Nanobody design against Elizabethkingia single-stranded DNA-binding protein

A tyrosine ends the target chain, beside a short helix bearing isoleucine, phenylalanine and glutamate. This is the site the nanobody covers on the single-stranded DNA-binding protein of Elizabethkingia. All structures and binding changes here come from computer prediction, with nothing measured at the bench.

Target sequence: MEKTNRIYLSGEIIADVDFSCESCAIAWVKLETIDSFVDEAGEEYSTVQDHNLVAVGNIAEIFKNFLLKGMKIQVWGKLAYHSYKEGDKDLRHVSIHVEKVKY

Starting nanobody: QVQLQESGGGLVQAGGSLRLSCAASGNIDSDSPSGWYRQAPGKEREFVAGIAPSGSTNYADSVKGRFTISRDNAKNTVYLQMNSLKPEDTAVYYCAVFVYEEGEGSEYYKYWGQGTQVTVSS

Computed backbone of the complex, before any changes:
Amino acid sequence: MEKTNRIYLSGEIIADVDFSCESCAIAWVKLETIDSFVDEAGEEYSTVQDHNLVAVGNIAEIFKNFLLKGMKIQVWGKLAYHSYKEGDKDLRHVSIHVEKVKY
Amino acid sequence: QVQLQESGGGLVQAGGSLRLSCAASGNIDSDSPSGWYRQAPGKEREFVAGIAPSGSTNYADSVKGRFTISRDNAKNTVYLQMNSLKPEDTAVYYCAVFVYEEGEGSEYYKYWGQGTQVTVSS
């Protein structure tokens, strides 16, 4: 059985794409998704979540030059965890490393 | 394999207009973003205008309001209408397309045309 790390999201870009390294071509993107569910009483609820997307290389250039705040997109990628220190605290955050985008 | 052919360049006086065309052939799908870049003598190649498959457009600040990118999907062609041309627009203009290719480490490849010279005389 092969171990897998695959993720699909469909959502809206909610901030200007942050392209912070010209020489390494890295883009940071915030994507909003909305999840809906119905409780036992039949009441509908929704949850808004913001996702951190990271793209490198040609995908980063696509985000920088072709994808704008307010656009609705589909992304495929994988989860990546990054550990770092902030003062004396050990912190961990998650991002989605984008492999494919449709818009 | 993707092949791109630019046309429509030439010599024009300042304040004039030109329309560039980029005809694409080969294995291009509808999800391929397309755009125009330019390279002036002694400078690095820079982004000029892009059009997403959705039709959304983006422009470099230096050309915003003067240049218009458009696409004809039936002809697989991307256009750049350049109005109010200035001498600083003088450059070789390149068409680029990003194509997602599966089965070989699935990733986006960037393809370029050979370029077309635009010269704006003062």

Numbering runs sequentially along each chain, without an antibody scheme. Initially, nanobody P33 and F98 cover target I62 and F66, while A52 and P53 in CDR2 meet the target's terminal Y103. Every change is in the nanobody and is judged against the parent sequence, the best design so far.

The first candidate makes S32->A and P33->A in CDR1. The serine has no steady contact, while the proline rests on target I62, F66 and Y103. Honestly, the mutant looks like an improvement in predicted binding, and it becomes the parent sequence. A32 makes no steady contact and A33 gives up I62, but nanobody S54 gains a backbone hydrogen bond with target Y103, and nanobody Y108 reaches target K100. The loops may settle differently, though neither change can be credited alone.

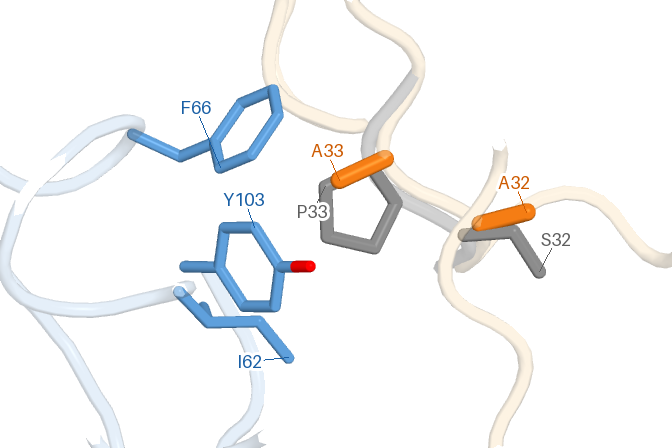
S32->A and P33->A near target I62, F66 and Y103, with old side chains gray, new ones orange and target residues blue. Throughout, dashed lines are the polar contacts of just the one model drawn; a bond that most other predictions lack is treated as absent in the text.

Next come D31->S, S34->K and G35->P. The aspartate grazes target Y103, and the other two graze F66. Following these changes, the modelled complex is far less stable. P35 packs against target F66, but S31 and K34 find no steady partner. Proline in place of glycine may strain the backbone.

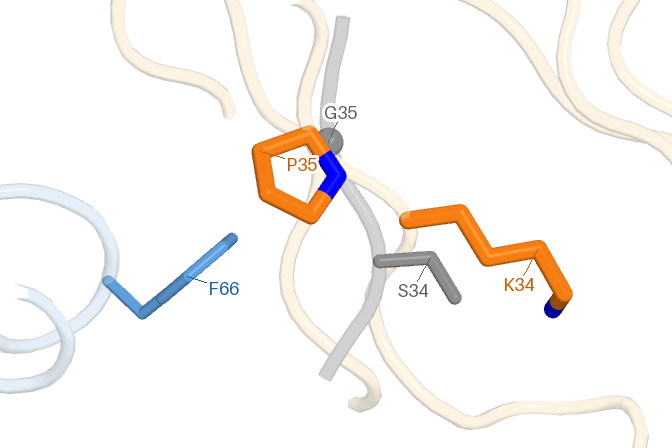
G35->P and S34->K beside target F66.

P53->V replaces a CDR2 proline lying against target Y103. Bottom line: poorer predicted binding. Valine still packs on that tyrosine, so the loss may lie in the loop shape that proline's ring enforces.

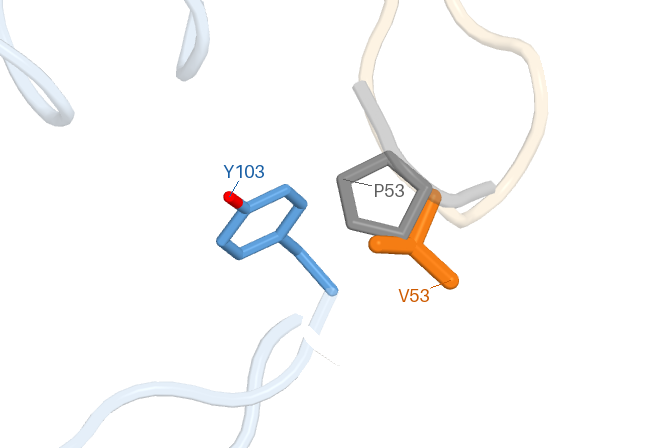
P53->V against target Y103.

G50->D and F98->Y alter a CDR2 glycine that skims target F66 and a CDR3 phenylalanine that covers target N58, E61, I62 and F66. This mutant looks like a large step backward in the prediction. The model cannot place it reliably, so new contacts are unknown. Either a charge or a hydroxyl could be costly to bury beside this greasy patch.

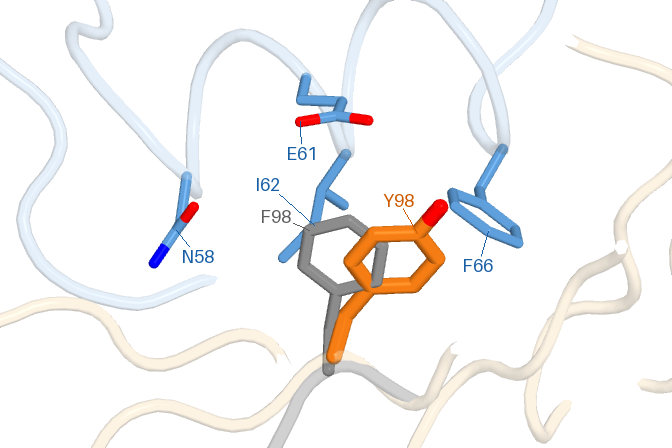
F98->Y laid onto the parent's pose, with target N58, E61, I62 and F66.

N58->K changes a CDR2 asparagine that hydrogen bonds to the backbone of target N65 and touches L68. Afterward, the complex is predicted to be about equally stable, and the parent sequence stays. Lysine bonds to the backbone of target K64 and lies along N65 and L68, apparently trading one hydrogen bond for another.

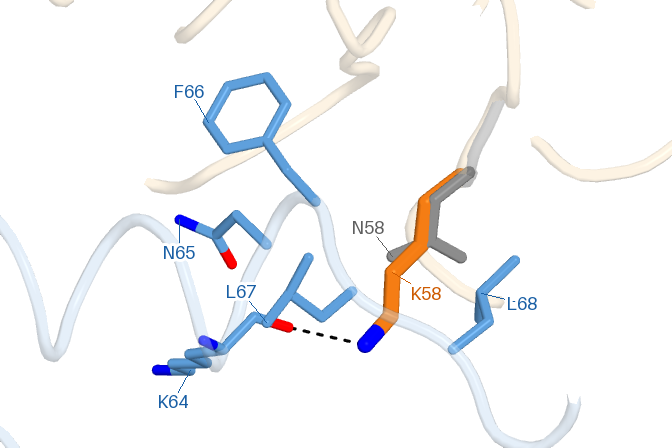
N58->K beside target K64 through L68.

P53->S, at the contact with target Y103, comes with Y109->K, where a CDR3 tyrosine brushes target N58. Bottom line on the pair: weaker computed binding. K109 remains marginal, and S53 hardly reaches the target tyrosine. The valine result also suggests that proline matters here, although the lysine may contribute.

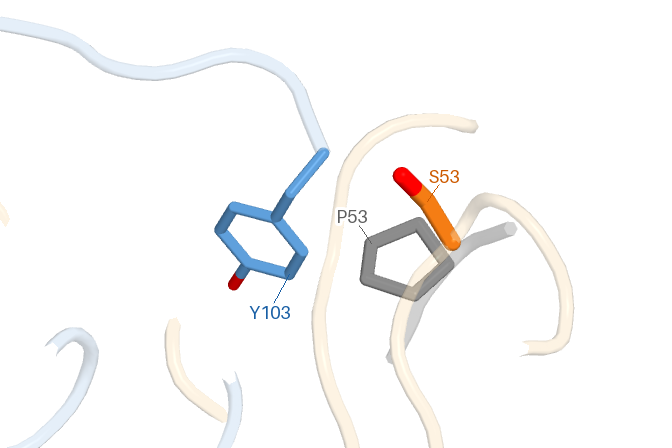
P53->S beside target Y103.

A33->L enlarges the CDR1 alanine touching target F66 and Y103. In the model, this looks like a step backward. Leucine adds target I62, and nanobody F47 reaches F66, but nanobody P53 and S54 lose their hold on Y103. The extra bulk probably nudges CDR2 away from the target's terminus.

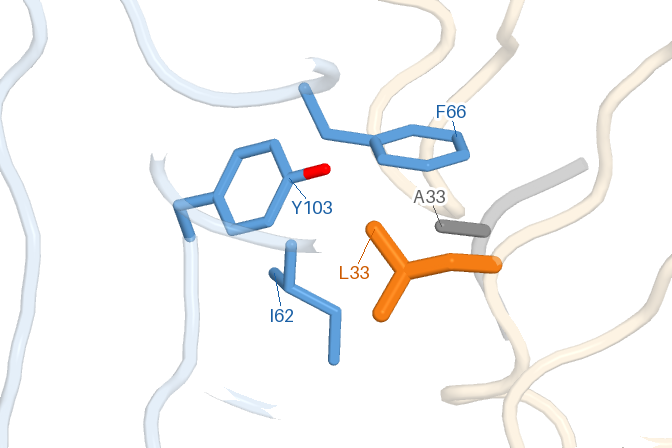
A33->L among target I62, F66 and Y103.

S54->T and S56->G change CDR2 serines, the first backbone-bonded to target Y103 and the second resting on M71. Following both, the predicted complex is less stable. Threonine keeps the bond and adds packing on Y103, while glycine leaves M71. That lost contact or a floppier loop could be responsible.

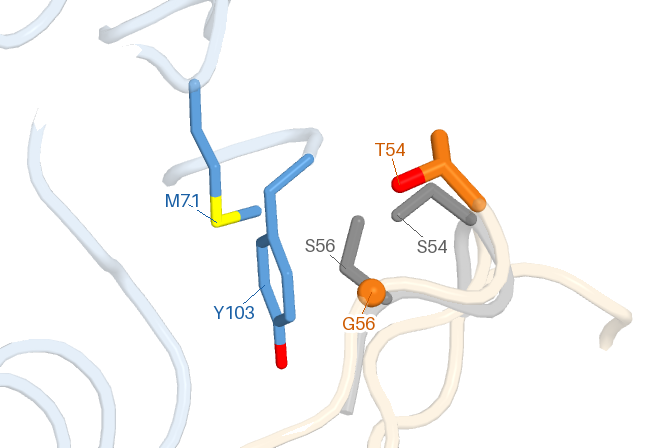
S54->T and S56->G with target M71 and Y103.

S34->R and Y100->E replace a CDR1 serine at the fringe of target F66 and a CDR3 tyrosine packed on target K100. Bottom line: predicted binding is essentially unaffected, and neither is kept. R34 stays peripheral, while E100 packs on the lysine and forms a salt bridge. Nanobody K110 gains packing on target E61, and nanobody F98 loses target N58. An exposed ion pair may add little because water competes for both charges.

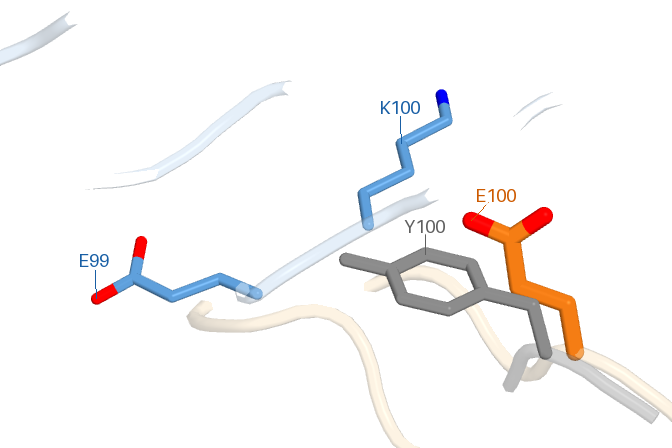
Y100->E beside target E99 and K100.

A33->L is now paired with G50->Q, replacing the alanine on target F66 and Y103 and the glycine near F66. Honestly, the prediction looks like a major setback. No dependable bound arrangement emerges. Leucine alone costs less, which implicates the glutamine and suggests little room at position 50.

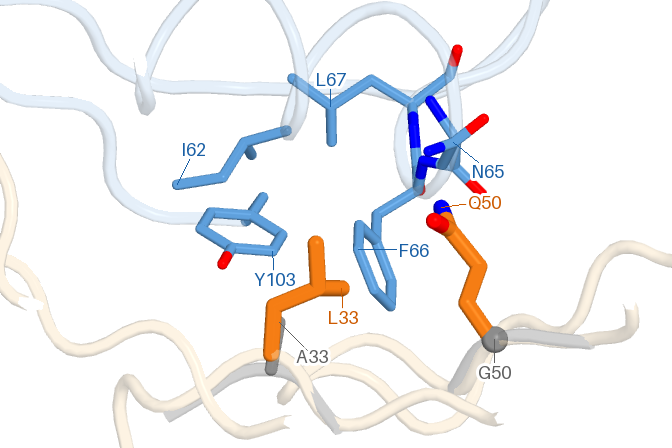
A33->L and G50->Q laid onto the parent's pose, with target I62, N65, F66, L67 and Y103.

A52->I enlarges a CDR2 alanine that packs only on target Y103. Following this change, the modelled complex is more stable, making it the new parent sequence. Isoleucine spans target F66, M71 and Y103, probably filling a hydrophobic hollow that alanine leaves open. Nanobody F47 also reaches F66, and the backbone of nanobody D31 now bonds to Y103 as the S54 bond disappears.

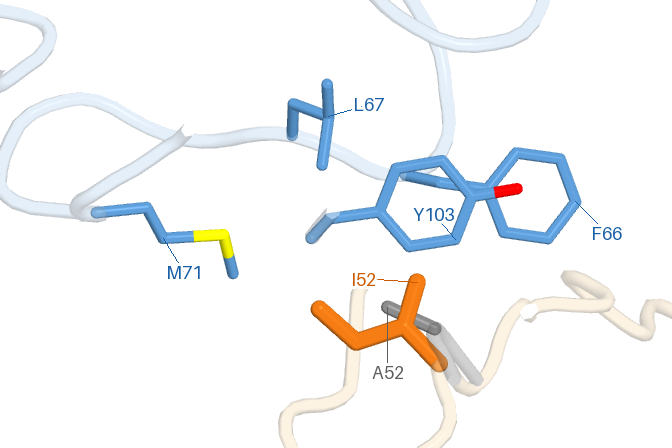
A52->I among target F66, L67, M71 and Y103.

N58->V and K110->Y remove the asparagine bonded to the backbone of target N65 and the CDR3 lysine salt-bridged to target E61. Bottom line: much poorer predicted binding. V58 packs on target F66 and L68, and Y110 on target N58, but both polar links are gone. So are the bonds from nanobody Y37 to target E61 and nanobody D31 to target Y103. Added packing seems a poor substitute for these anchors.

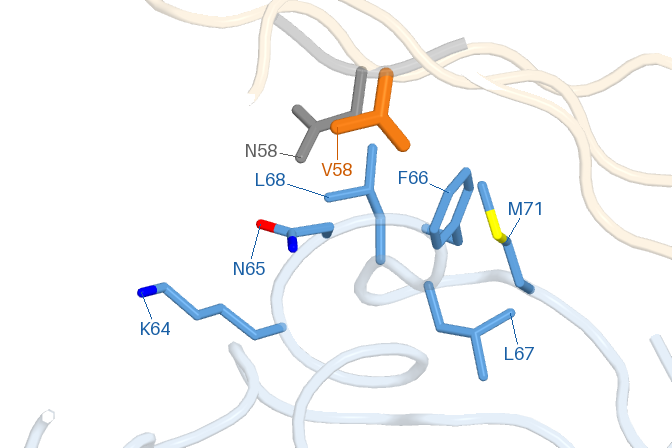
N58->V beside target K64 through L68 and M71.

I51->Y, I52->N and F98->L come together. I51 skims target F66, I52 spans F66, M71 and Y103, and F98 lies along the target helix. The mutant looks like a step down in computed binding. Y51 stays marginal, and N52 bonds to the backbone of target F66 but loses M71. L98 loses target E61, and nanobody A33 leaves Y103. Thinner nonpolar coverage is a plausible cause.

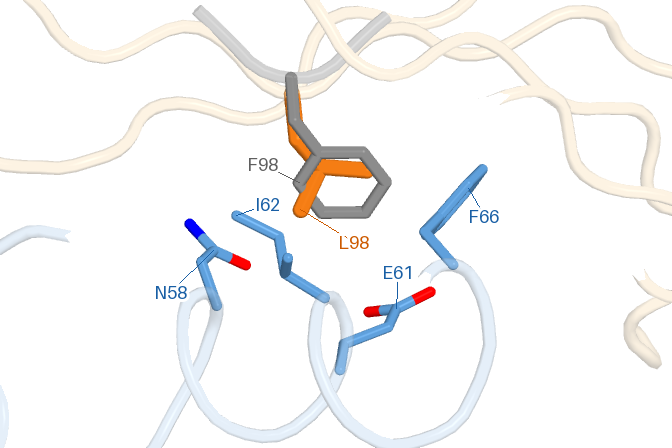
F98->L against target N58, E61, I62 and F66.

A33->P, S34->M and S56->R replace the alanine on target F66 and Y103 and serines that just reach F66 and M71, respectively. Following all three, the complex is predicted to be more stable, and this becomes the parent sequence. P33 covers target I62 and F66, M34 stays peripheral, and R56 packs on M71, plausibly through its long aliphatic stem. Nanobody D31 gains packing on target Y103. Meanwhile I52 leaves M71, P53 leaves Y103, and nanobody E102 loses its salt bridge to target K100. The credit cannot be divided.

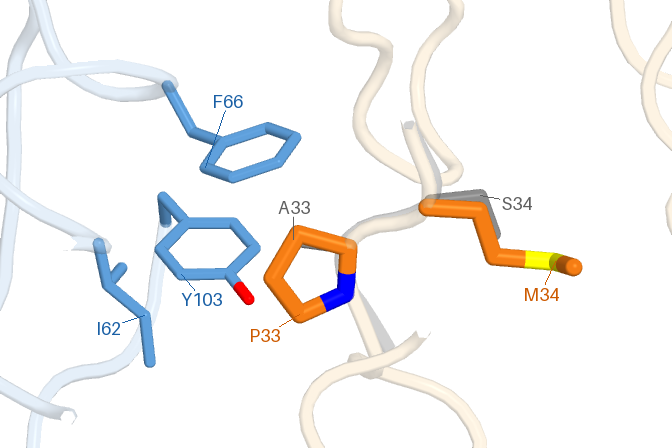
A33->P and S34->M near target I62, F66 and Y103.

I52->F puts a ring where isoleucine packs on target F66 and Y103. Bottom line: reduced predicted binding. Phenylalanine keeps both and adds target L67, but nanobody D31 shifts from target Y103 to K102, losing its hydrogen bond. The ring probably overfills the hollow.

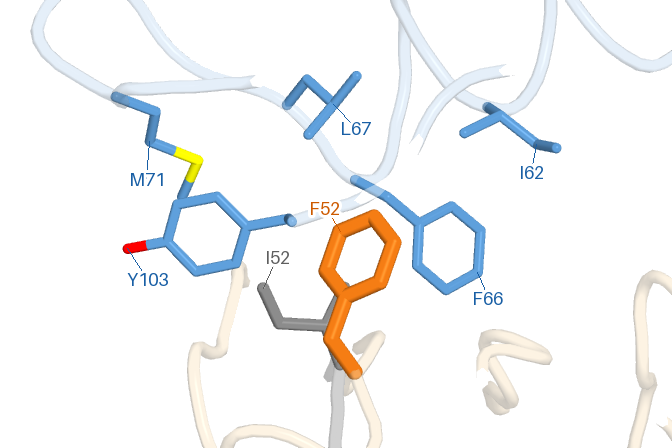
I52->F among target I62, F66, L67, M71 and Y103.

D31->Y and P33->Y replace the aspartate holding target Y103 and the proline on I62 and F66. Honestly, this looks like a large step backward in modelled binding. Y31 has no steady contact and Y33 keeps only F66, although nanobody E102 regains its bridge to target K100. CDR1 likely cannot seat so much bulk.

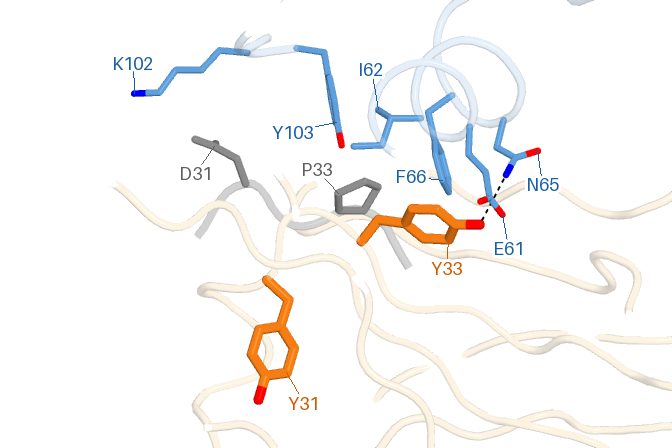
P33->Y and D31->Y near target E61, I62, N65, F66, K102 and Y103.

A32->S, I52->A and R56->S restore starting residues. A32 grazes target Y103, I52 packs on F66 and Y103, and R56 on M71. Following these reversions, the predicted complex is far less stable. S32 has no steady contact, A52 loses F66, and S56 still touches M71. Nanobody P33 and P53 return to target Y103, but D31 lets go. This fits the earlier gain from isoleucine and suggests that M34, the only change left, achieves little alone.

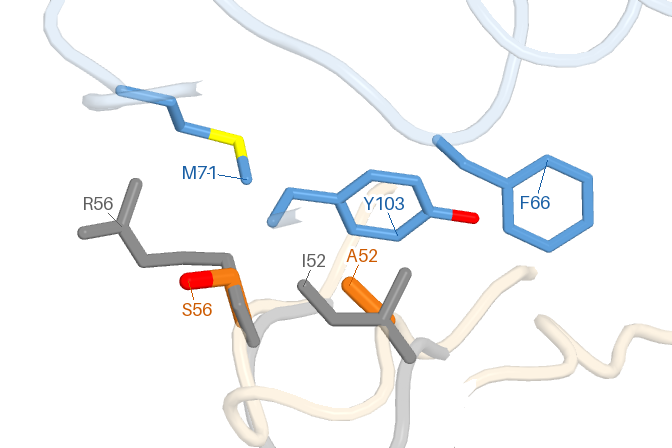
I52->A and R56->S with target F66, M71 and Y103.

The best design overall carries S32->A, S34->M, A52->I and S56->R. Its interface is confidently modelled, and its predicted binding is far better than the start's.

Final nanobody: QVQLQESGGGLVQAGGSLRLSCAASGNIDSDAPMGWYRQAPGKEREFVAGIIPSGRTNYADSVKGRFTISRDNAKNTVYLQMNSLKPEDTAVYYCAVFVYEEGEGSEYYKYWGQGTQVTVSS

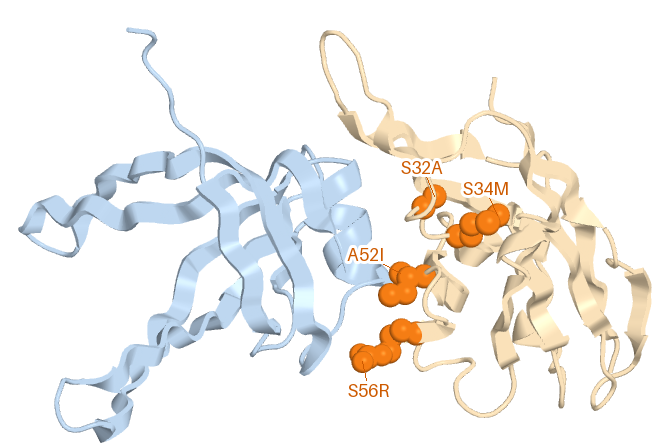
The final complex, with the target pale blue, the nanobody pale orange and side chains that differ from the start as orange spheres.

The predictions favor snug nonpolar cover over target I62, F66 and Y103. The clearest single gain is isoleucine at nanobody position 52, where alanine seems too small and phenylalanine too large. Around it, they favor proline or alanine at 33, proline at 53, glycine at 50 and phenylalanine at 98. Arginine at 56 on target M71 and alanine at 32 belong to the best design, but neither is tested alone.

At the rim, the favored design keeps a hydrogen bond donor at nanobody 58 for the target backbone, K110 for target E61, Y37 for target N65 and the D31 backbone for target Y103. Nanobody Y108, never varied, packs on target I59, I62 and K100, while position 100 appears to accept tyrosine or glutamate. The predictions disfavor bulk at 33, polar side chains at 50, and extra packing gained at the expense of the polar anchors or the hold on the terminal tyrosine.